Nanobody substitutions against a LytR/AlgR family response regulator

A phenylalanine offers its aromatic ring from a strand of the target, a LytR/AlgR family response regulator protein from Bacteroidales. The site also takes in a helix bearing neighbouring glutamates and the loop that follows it. All structures and binding outcomes here are predictions from modelled interfaces, not measurements.

Target sequence: MKWFELLQQPQEEIESIFVKSDYKLIQVELKNILYIEGLKDYIKIYEENSPKPILSLMSMKSIEELLPASRFIRVHRSYIVQKDKIRIIDRGRIVFGKNYIPVSDSYKQIFQDFLNKRS

Starting nanobody: QVQLVESGGGLVQAGGSLRLSCAASRRIDDFASVAWFRQAPGKEREFVAKIRLASGRTTYGDSVKGRFTISRDNAEYLVYLQMDSLKPEDTAVYYCAARTVVVRGFFNVKKYYWGQGTQVTVSS

Folding the sequences together gives this model.
Amino acid sequence: MKWFELLQQPQEEIESIFVKSDYKLIQVELKNILYIEGLKDYIKIYEENSPKPILSLMSMKSIEELLPASRFIRVHRSYIVQKDKIRIIDRGRIVFGKNYIPVSDSYKQIFQDFLNKRS
Amino acid sequence: QVQLVESGGGLVQAGGSLRLSCAASRRIDDFASVAWFRQAPGKEREFVAKIRLASGRTTYGDSVKGRFTISRDNAEYLVYLQMDSLKPEDTAVYYCAARTVVVRGFFNVKKYYWGQGTQVTVSS
Repeated sequence: MKWFELLQQPQEEIESIFVKSDYKLIQVELKNILYIEGLKDYIKIYEENSPKPILSLMSMKSIEELLPASRFIRVHRSYIVQKDKIRIIDRGRIVFGKNYIPVSDSYKQIFQDFLNKRS
Repeated sequence: QVQLVESGGGLVQAGGSLRLSCAASRRIDDFASVAWFRQAPGKEREFVAKIRLASGRTTYGDSVKGRFTISRDNAEYLVYLQMDSLKPEDTAVYYCAARTVVVRGFFNVKKYYWGQGTQVTVSS
């Protein structure tokens, strides 16, 4: 098999995931996610055009491993954001409406690399 | 279908270094993580190193920690394993594996893609 032939093959892209929330199994479409916030034992999934986040008993590590890195970037031990939803960065923080998402020191390099690819 | 091909294996003296490459047929950031495993004759496959692609965080097996470094290229088609201070015990076939998630029915199902492996032999 030659490399150029392999590069022509399409890859199935994930469009949604299932999470458990309030005793229910909820399908979450990736395109609707703005960002994910980590609590002690829970995560909150904030969606575009939804007033309330989805709460799920799972870790930030667990949700990170369900998501493609092409669309999601971890910027803080407590925050993962969808790359295509970032519109405003103000004084080193990512802005979603009234909410400011910090980029911690441990994640500044990966975030800077992401910004450089967009310029 | 996704294809992974390892390269950079060979014969090296103890104390030496090698850099393995894992070439992917697609951008690797389409995956959640990429990992290296190894298998010596008569032994089970052993975890070596993993990079989580959304965070850039890395994890290493105890036997290689401090000596091996996993990384990726800027174009997101290659994952490297830099192996320093090699020992005869590092002799093995090294495999790269990429992991994604697909939904089947109501389940998040892990899907793995494996390379064919590259031989590393460390002589005294």

Numbering is sequential along each chain, with no antibody scheme, and every substitution is in the binder. Initially its CDR1 lies against the target's A69 and S70, CDR2 meets E64, E65 and R74, and CDR3 covers F18 and L66. Each design is built from and compared with the reference, the best design so far.

Problem: Is predicted binding better after V101L, G105R and F107P?

Solution: No, it is far worse. In the reference, CDR3's V101 rests against target I14 and L66, while G105 and F107 graze target F18. The variant cannot be placed reliably. Replacing glycine and adding proline may distort the loop, but no substitution is tested alone.

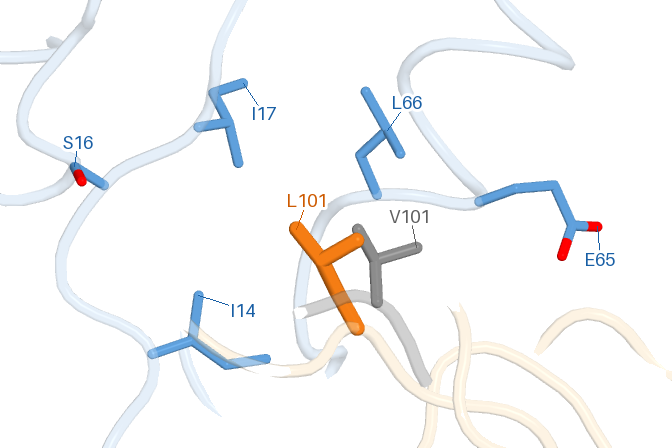
V101L beside target I14, E65 and L66, with the old side chain gray, the new one orange and target residues blue. Dashes in these pictures mark polar contacts in a single prediction; some don't hold up in repeat predictions, and the text doesn't count them.

Problem: Will A32P, R52L and Y112D let the binder engage the target more strongly?

Solution: Yes, more strongly in the model, and this becomes the reference. In CDR1, A32 touches only target E65, whereas proline also reaches hydrophobic I14 and L67. In CDR2, leucine keeps contact with target E64 and E65, giving up arginine's salt bridge to E65 but escaping the like charge of target K61. Position 112 has no lasting contact either way.

Binder R99 also loses its bridge to E65, and binder K50 now lies near K61. Added nonpolar contact plausibly outweighs these costs, though the credit cannot be divided.

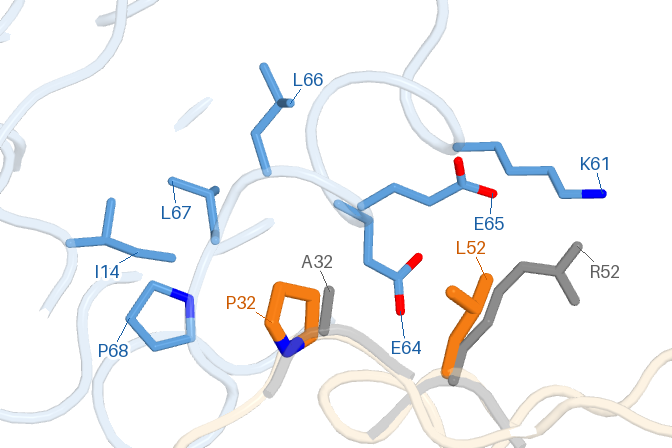
A32P and R52L among target I14, K61, E64, E65 and L67.

Problem: Do S55V and Y113F give better predicted affinity than the reference has?

Solution: No, far poorer, and the modelled complex is uncertain. CDR2's S55 hydrogen-bonds to target E64 through both backbone and side chain and leans on target R74; Y113 only brushes target E12. Both substitutions remove a hydroxyl, and the serine's seems the likelier loss.

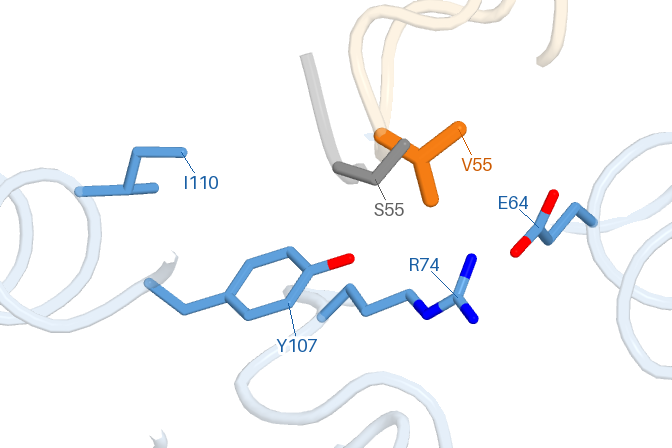
S55V near target E64 and R74.

Problem: Is complex formation favoured or disfavoured by P32I?

Solution: Neither; the prediction is about the same, and proline stays. Isoleucine keeps target E65 and exchanges I14 and L67 for L66. Binder F31 gains a backbone hydrogen bond to target A69, while binder L52 leaves E65. These shifts appear to cancel, suggesting that either nonpolar residue fits.

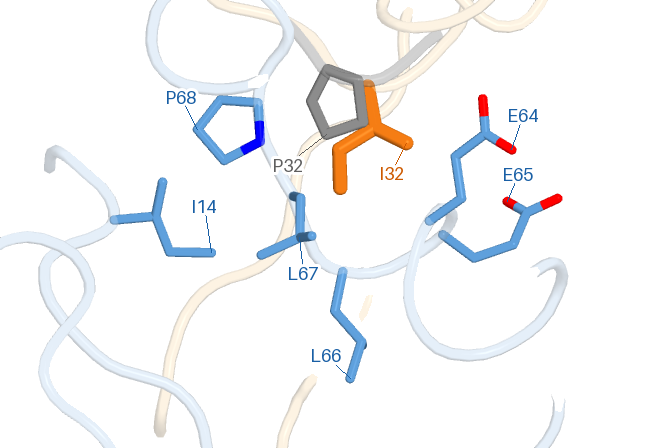
P32I with target I14, E65, L66 and L67.

Problem: Does modelled binding improve after G56V and N108V?

Solution: No, it is much worse, with no trustworthy placement. CDR2's G56 sits lightly by target I110, and CDR3's N108 touches target I17 and F18, hydrogen-bonding to the F18 backbone. Valine's side chain cannot make that bond, and at 56 it may strain the loop. Either could be responsible.

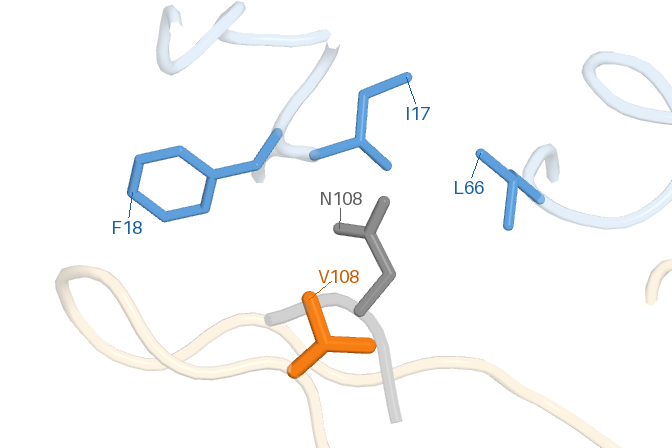
N108V, laid onto the reference pose, beside target I17 and F18.

Problem: Will the binder engage more strongly with D30L, A54F and V101M?

Solution: No, far less strongly by prediction, and its position becomes doubtful. In the reference, D30 skims target P68 and S70, and V101 meets target L66. A54 nestles against target E64 and A69, pairing its backbone with that of R74. A phenyl ring may not fit there, though its effect is not isolated.

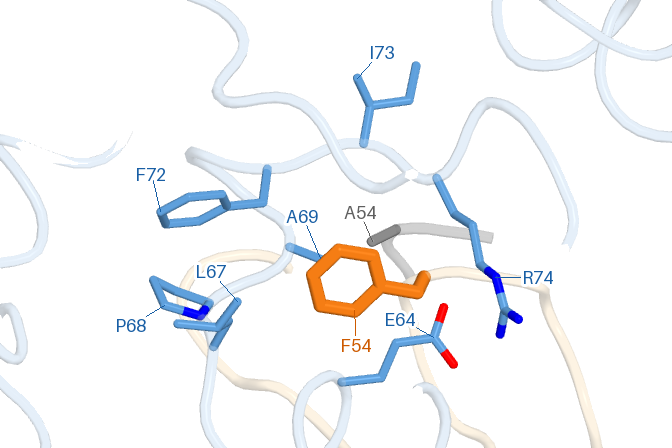
A54F among target E64, A69 and R74.

Problem: Is the expected affinity higher with F31Y and S55Y?

Solution: No, it is far lower. Position 31 remains in glancing contact with the target. Y55 abandons serine's hydrogen bonds to target E64 and lies against target S106, Y107 and I110, bonding to the S106 backbone. Binder L52 leaves E64, and binder A54 loses its backbone bond to target R74. The large ring seems to displace CDR2.

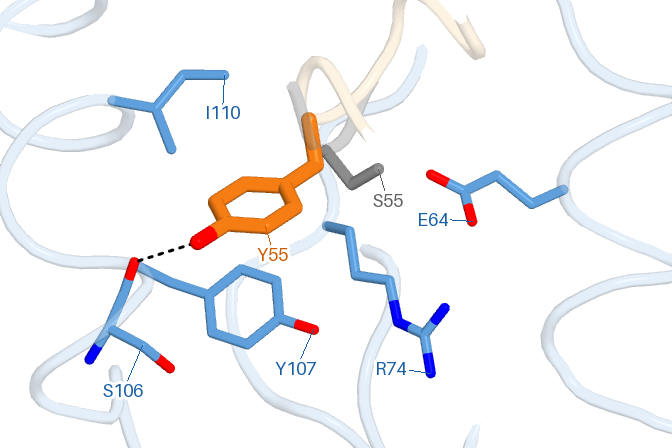
S55Y with target E64, R74, S106, Y107 and I110.

Problem: Does D29Y favour or disfavour the complex?

Solution: It favours it in the model, and Y29 is carried forward. Like aspartate, this CDR1 tyrosine rests on target A69 and S70 and makes backbone hydrogen bonds to them. Target K117 loses both an unfavourable neighbour, binder R27, and a salt bridge with binder E76. The contacts do not clearly explain the gain; the ring may cover the loop better.

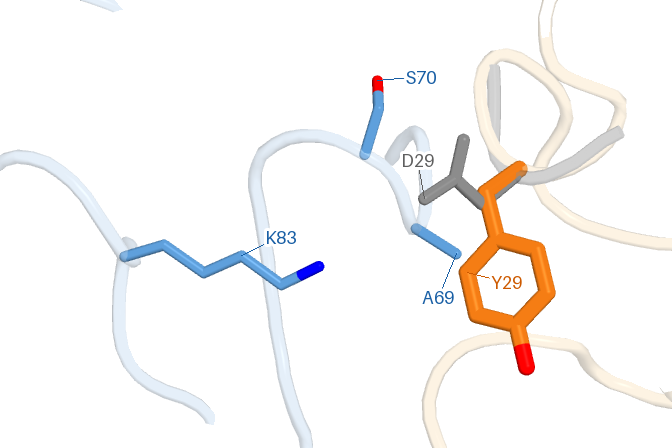
D29Y beside target A69, S70 and K83.

Problem: Is binding predicted to be better after Y29F?

Solution: No, it is worse. The backbone bonds survive, but phenylalanine lies against target A69 alone, no longer S70. Framework E76 loses a salt bridge with target K83, and binder D30 nears the like-charged target E13. Only a hydroxyl is removed, so it presumably helps seat the tyrosine.

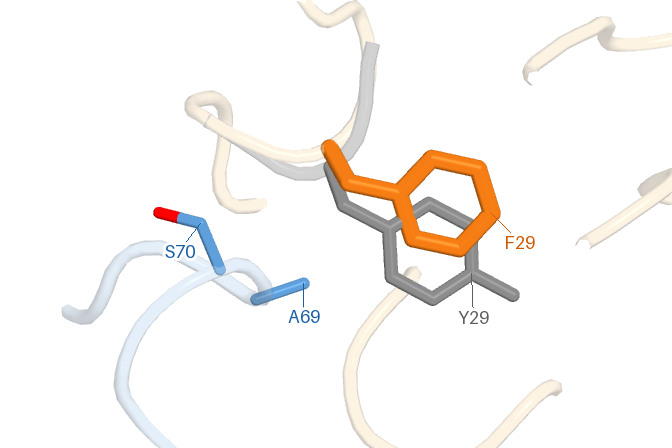
Y29F against target A69 and S70.

Problem: Will S55F and V101W make the binder engage more strongly?

Solution: No, the computed engagement is far weaker. W101 keeps target L66 and adds a hydrogen bond to the target's E65 backbone. F55 touches target E64, R74 and I80 but lacks serine's hydrogen bonds. Binder L52 and A54 both leave E64, and A54's backbone bond to R74 breaks. That echoes S55Y, pointing to bulk at 55.

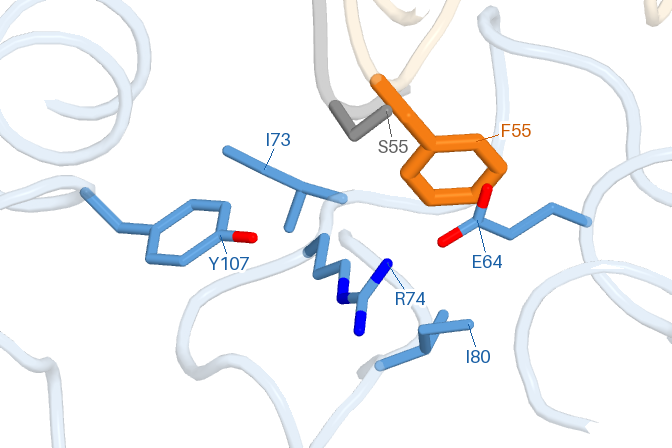
S55F among target E64, R74 and I80.

Problem: Do F31D, V102T and K111E give better modelled affinity?

Solution: No, much poorer, and no dependable complex emerges. F31 only grazes target P68 and A69, and the other positions make no consistent contact, so contacts do not explain this. Perhaps F31 supports CDR1 from within, which a charged aspartate would do poorly.

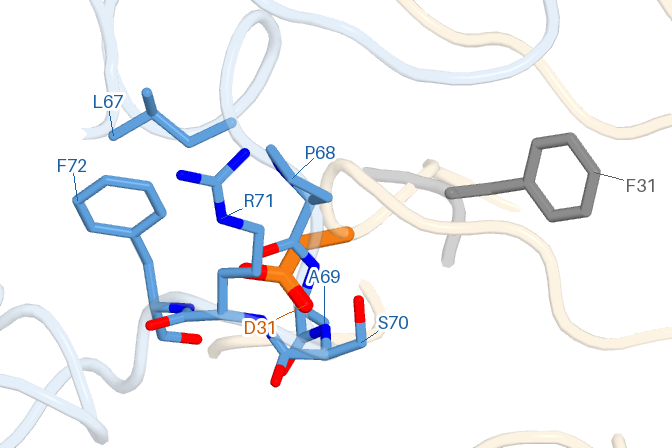
F31D, laid onto the reference pose, near target P68, A69 and S70.

Problem: Is complex formation favoured by R26Y, R27S and T100S?

Solution: It is predicted to be disfavoured. CDR1's R26 lightly touches target E12 and E13, and R27 target S70; their replacements lose even that. Position 100 stays marginal, and binder E76 loses its bridge to target K83. Removing positive charge near the glutamates without adding a contact may contribute.

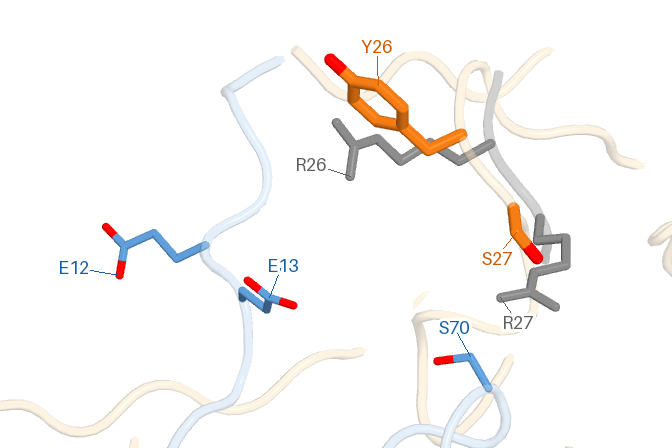
R26Y and R27S near target E12, E13 and S70.

Problem: Is computed binding better after V103L, R104V and F106G?

Solution: No, it is worse. In CDR3, L103 keeps target F18 and adds S16, position 104 stays clear of the target, and binder F107 reaches target L25. But glycine hardly meets F18, where F106 lay against it, and framework N74 loses a hydrogen bond to target K117. The missing ring is a plausible cause.

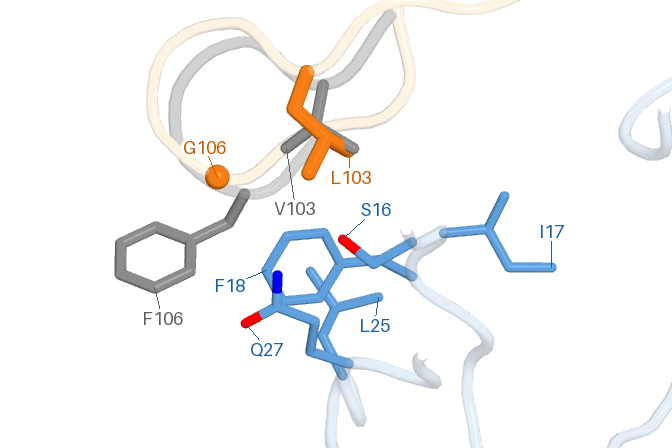
V103L and F106G around target S16, F18 and L25.

Problem: Will L52R and N108Y strengthen engagement with the target?

Solution: No, it is predicted to weaken greatly, leaving the binder's placement unclear. The reference has L52 on target E64 and E65, and N108 bonded to the target's F18 backbone. The starting design accommodates R52, so suspicion falls mainly on tyrosine, which may be too large to replace asparagine.

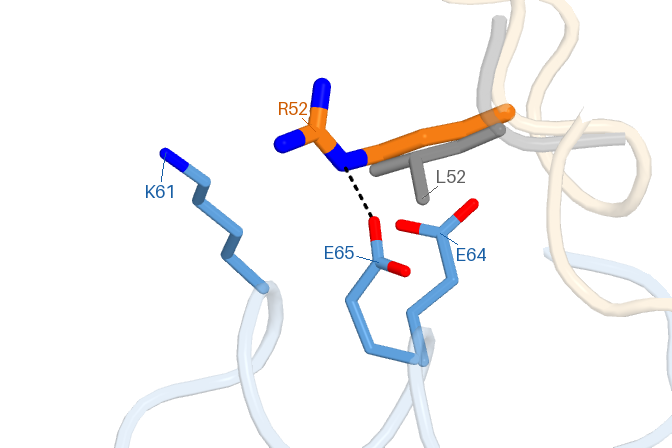
L52R beside target K61, E64 and E65.

Problem: Do Y29S and F106G raise predicted affinity above the reference's?

Solution: No, affinity is poorer. Serine keeps the backbone bonds to target A69 and S70 but rests only on A69, and binder D30 loses its hydrogen bond to S70. Glycine again leaves target F18 scarcely touched, while binder E76 switches from target K83 to K117. Losing either ring could account for the drop.

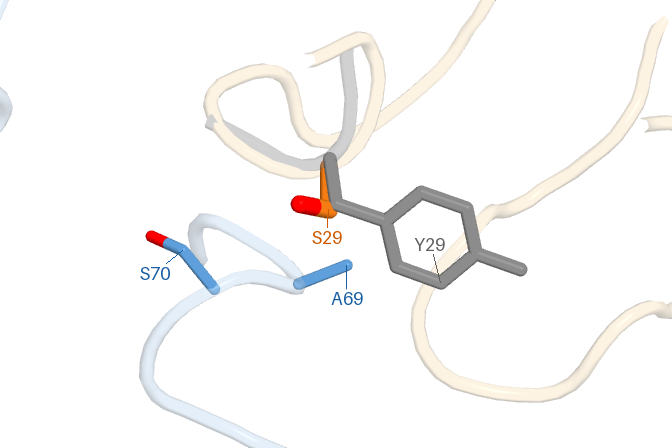
Y29S next to target A69 and S70.

Problem: Do R26Q and V101I favour or disfavour complex formation?

Solution: They favour it in the model, and both are kept. Glutamine turns arginine's slight contact with target E12 and E13 into a hydrogen bond to the E12 backbone. Isoleucine stays on target L66, keeping valine's branched shape with an extra carbon. Either or both may help.

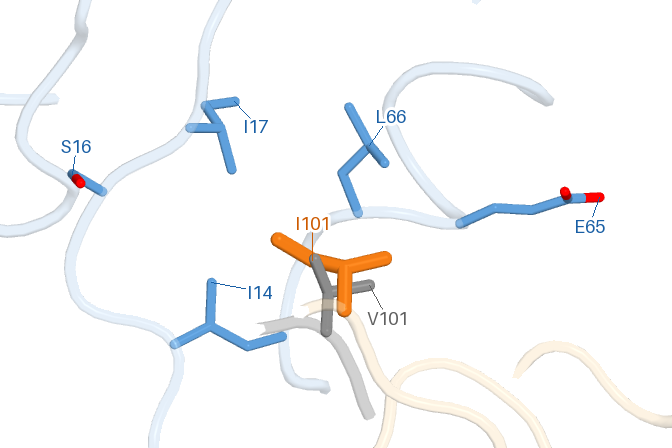
V101I beside target I14, E65 and L66.

This design is the overall best. It carries R26Q, D29Y, A32P, R52L, V101I and Y112D, has a confidently modelled interface, and is predicted to bind far better than the start.

Final nanobody: QVQLVESGGGLVQAGGSLRLSCAASQRIYDFPSVAWFRQAPGKEREFVAKILLASGRTTYGDSVKGRFTISRDNAEYLVYLQMDSLKPEDTAVYYCAARTIVVRGFFNVKKDYWGQGTQVTVSS

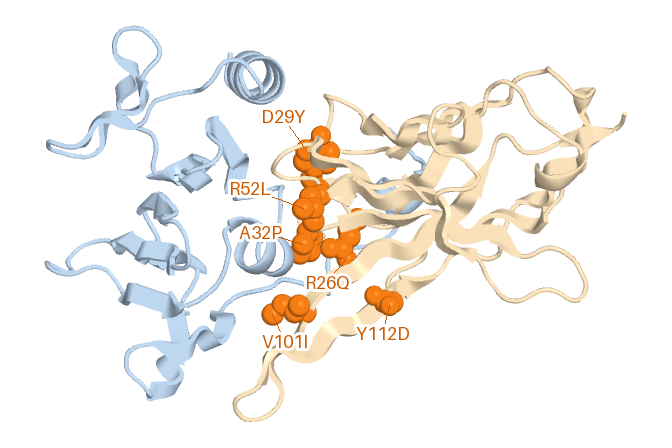
The whole final complex, with the target pale blue, the binder pale orange and side chains that differ from the start as orange spheres.

The predictions favour a CDR1 whose backbone pairs with target A69 and S70, with tyrosine at 29 preferred to aspartate or phenylalanine, and nonpolar proline or isoleucine at 32. In CDR2 they favour small residues, A54 and S55, hydrogen-bonded to target R74 and E64 respectively, alongside L52 and a K50 salt bridge to target E65. In CDR3 they favour I101 on target L66, V103 and aromatic F106 on target F18, and N108 bonding to that residue's backbone. Polar Q26 reaches target E12, though support for it, as for most of these choices, comes from combined substitutions.

The changes to avoid, on the same predictions, are bulk at 54 or 55, replacement of N108, loss of the ring at 29 or 106, and possibly charge at 31 or altered loop glycines. New contacts do not appear to repay the loss of the hydrogen bonds that seat CDR2.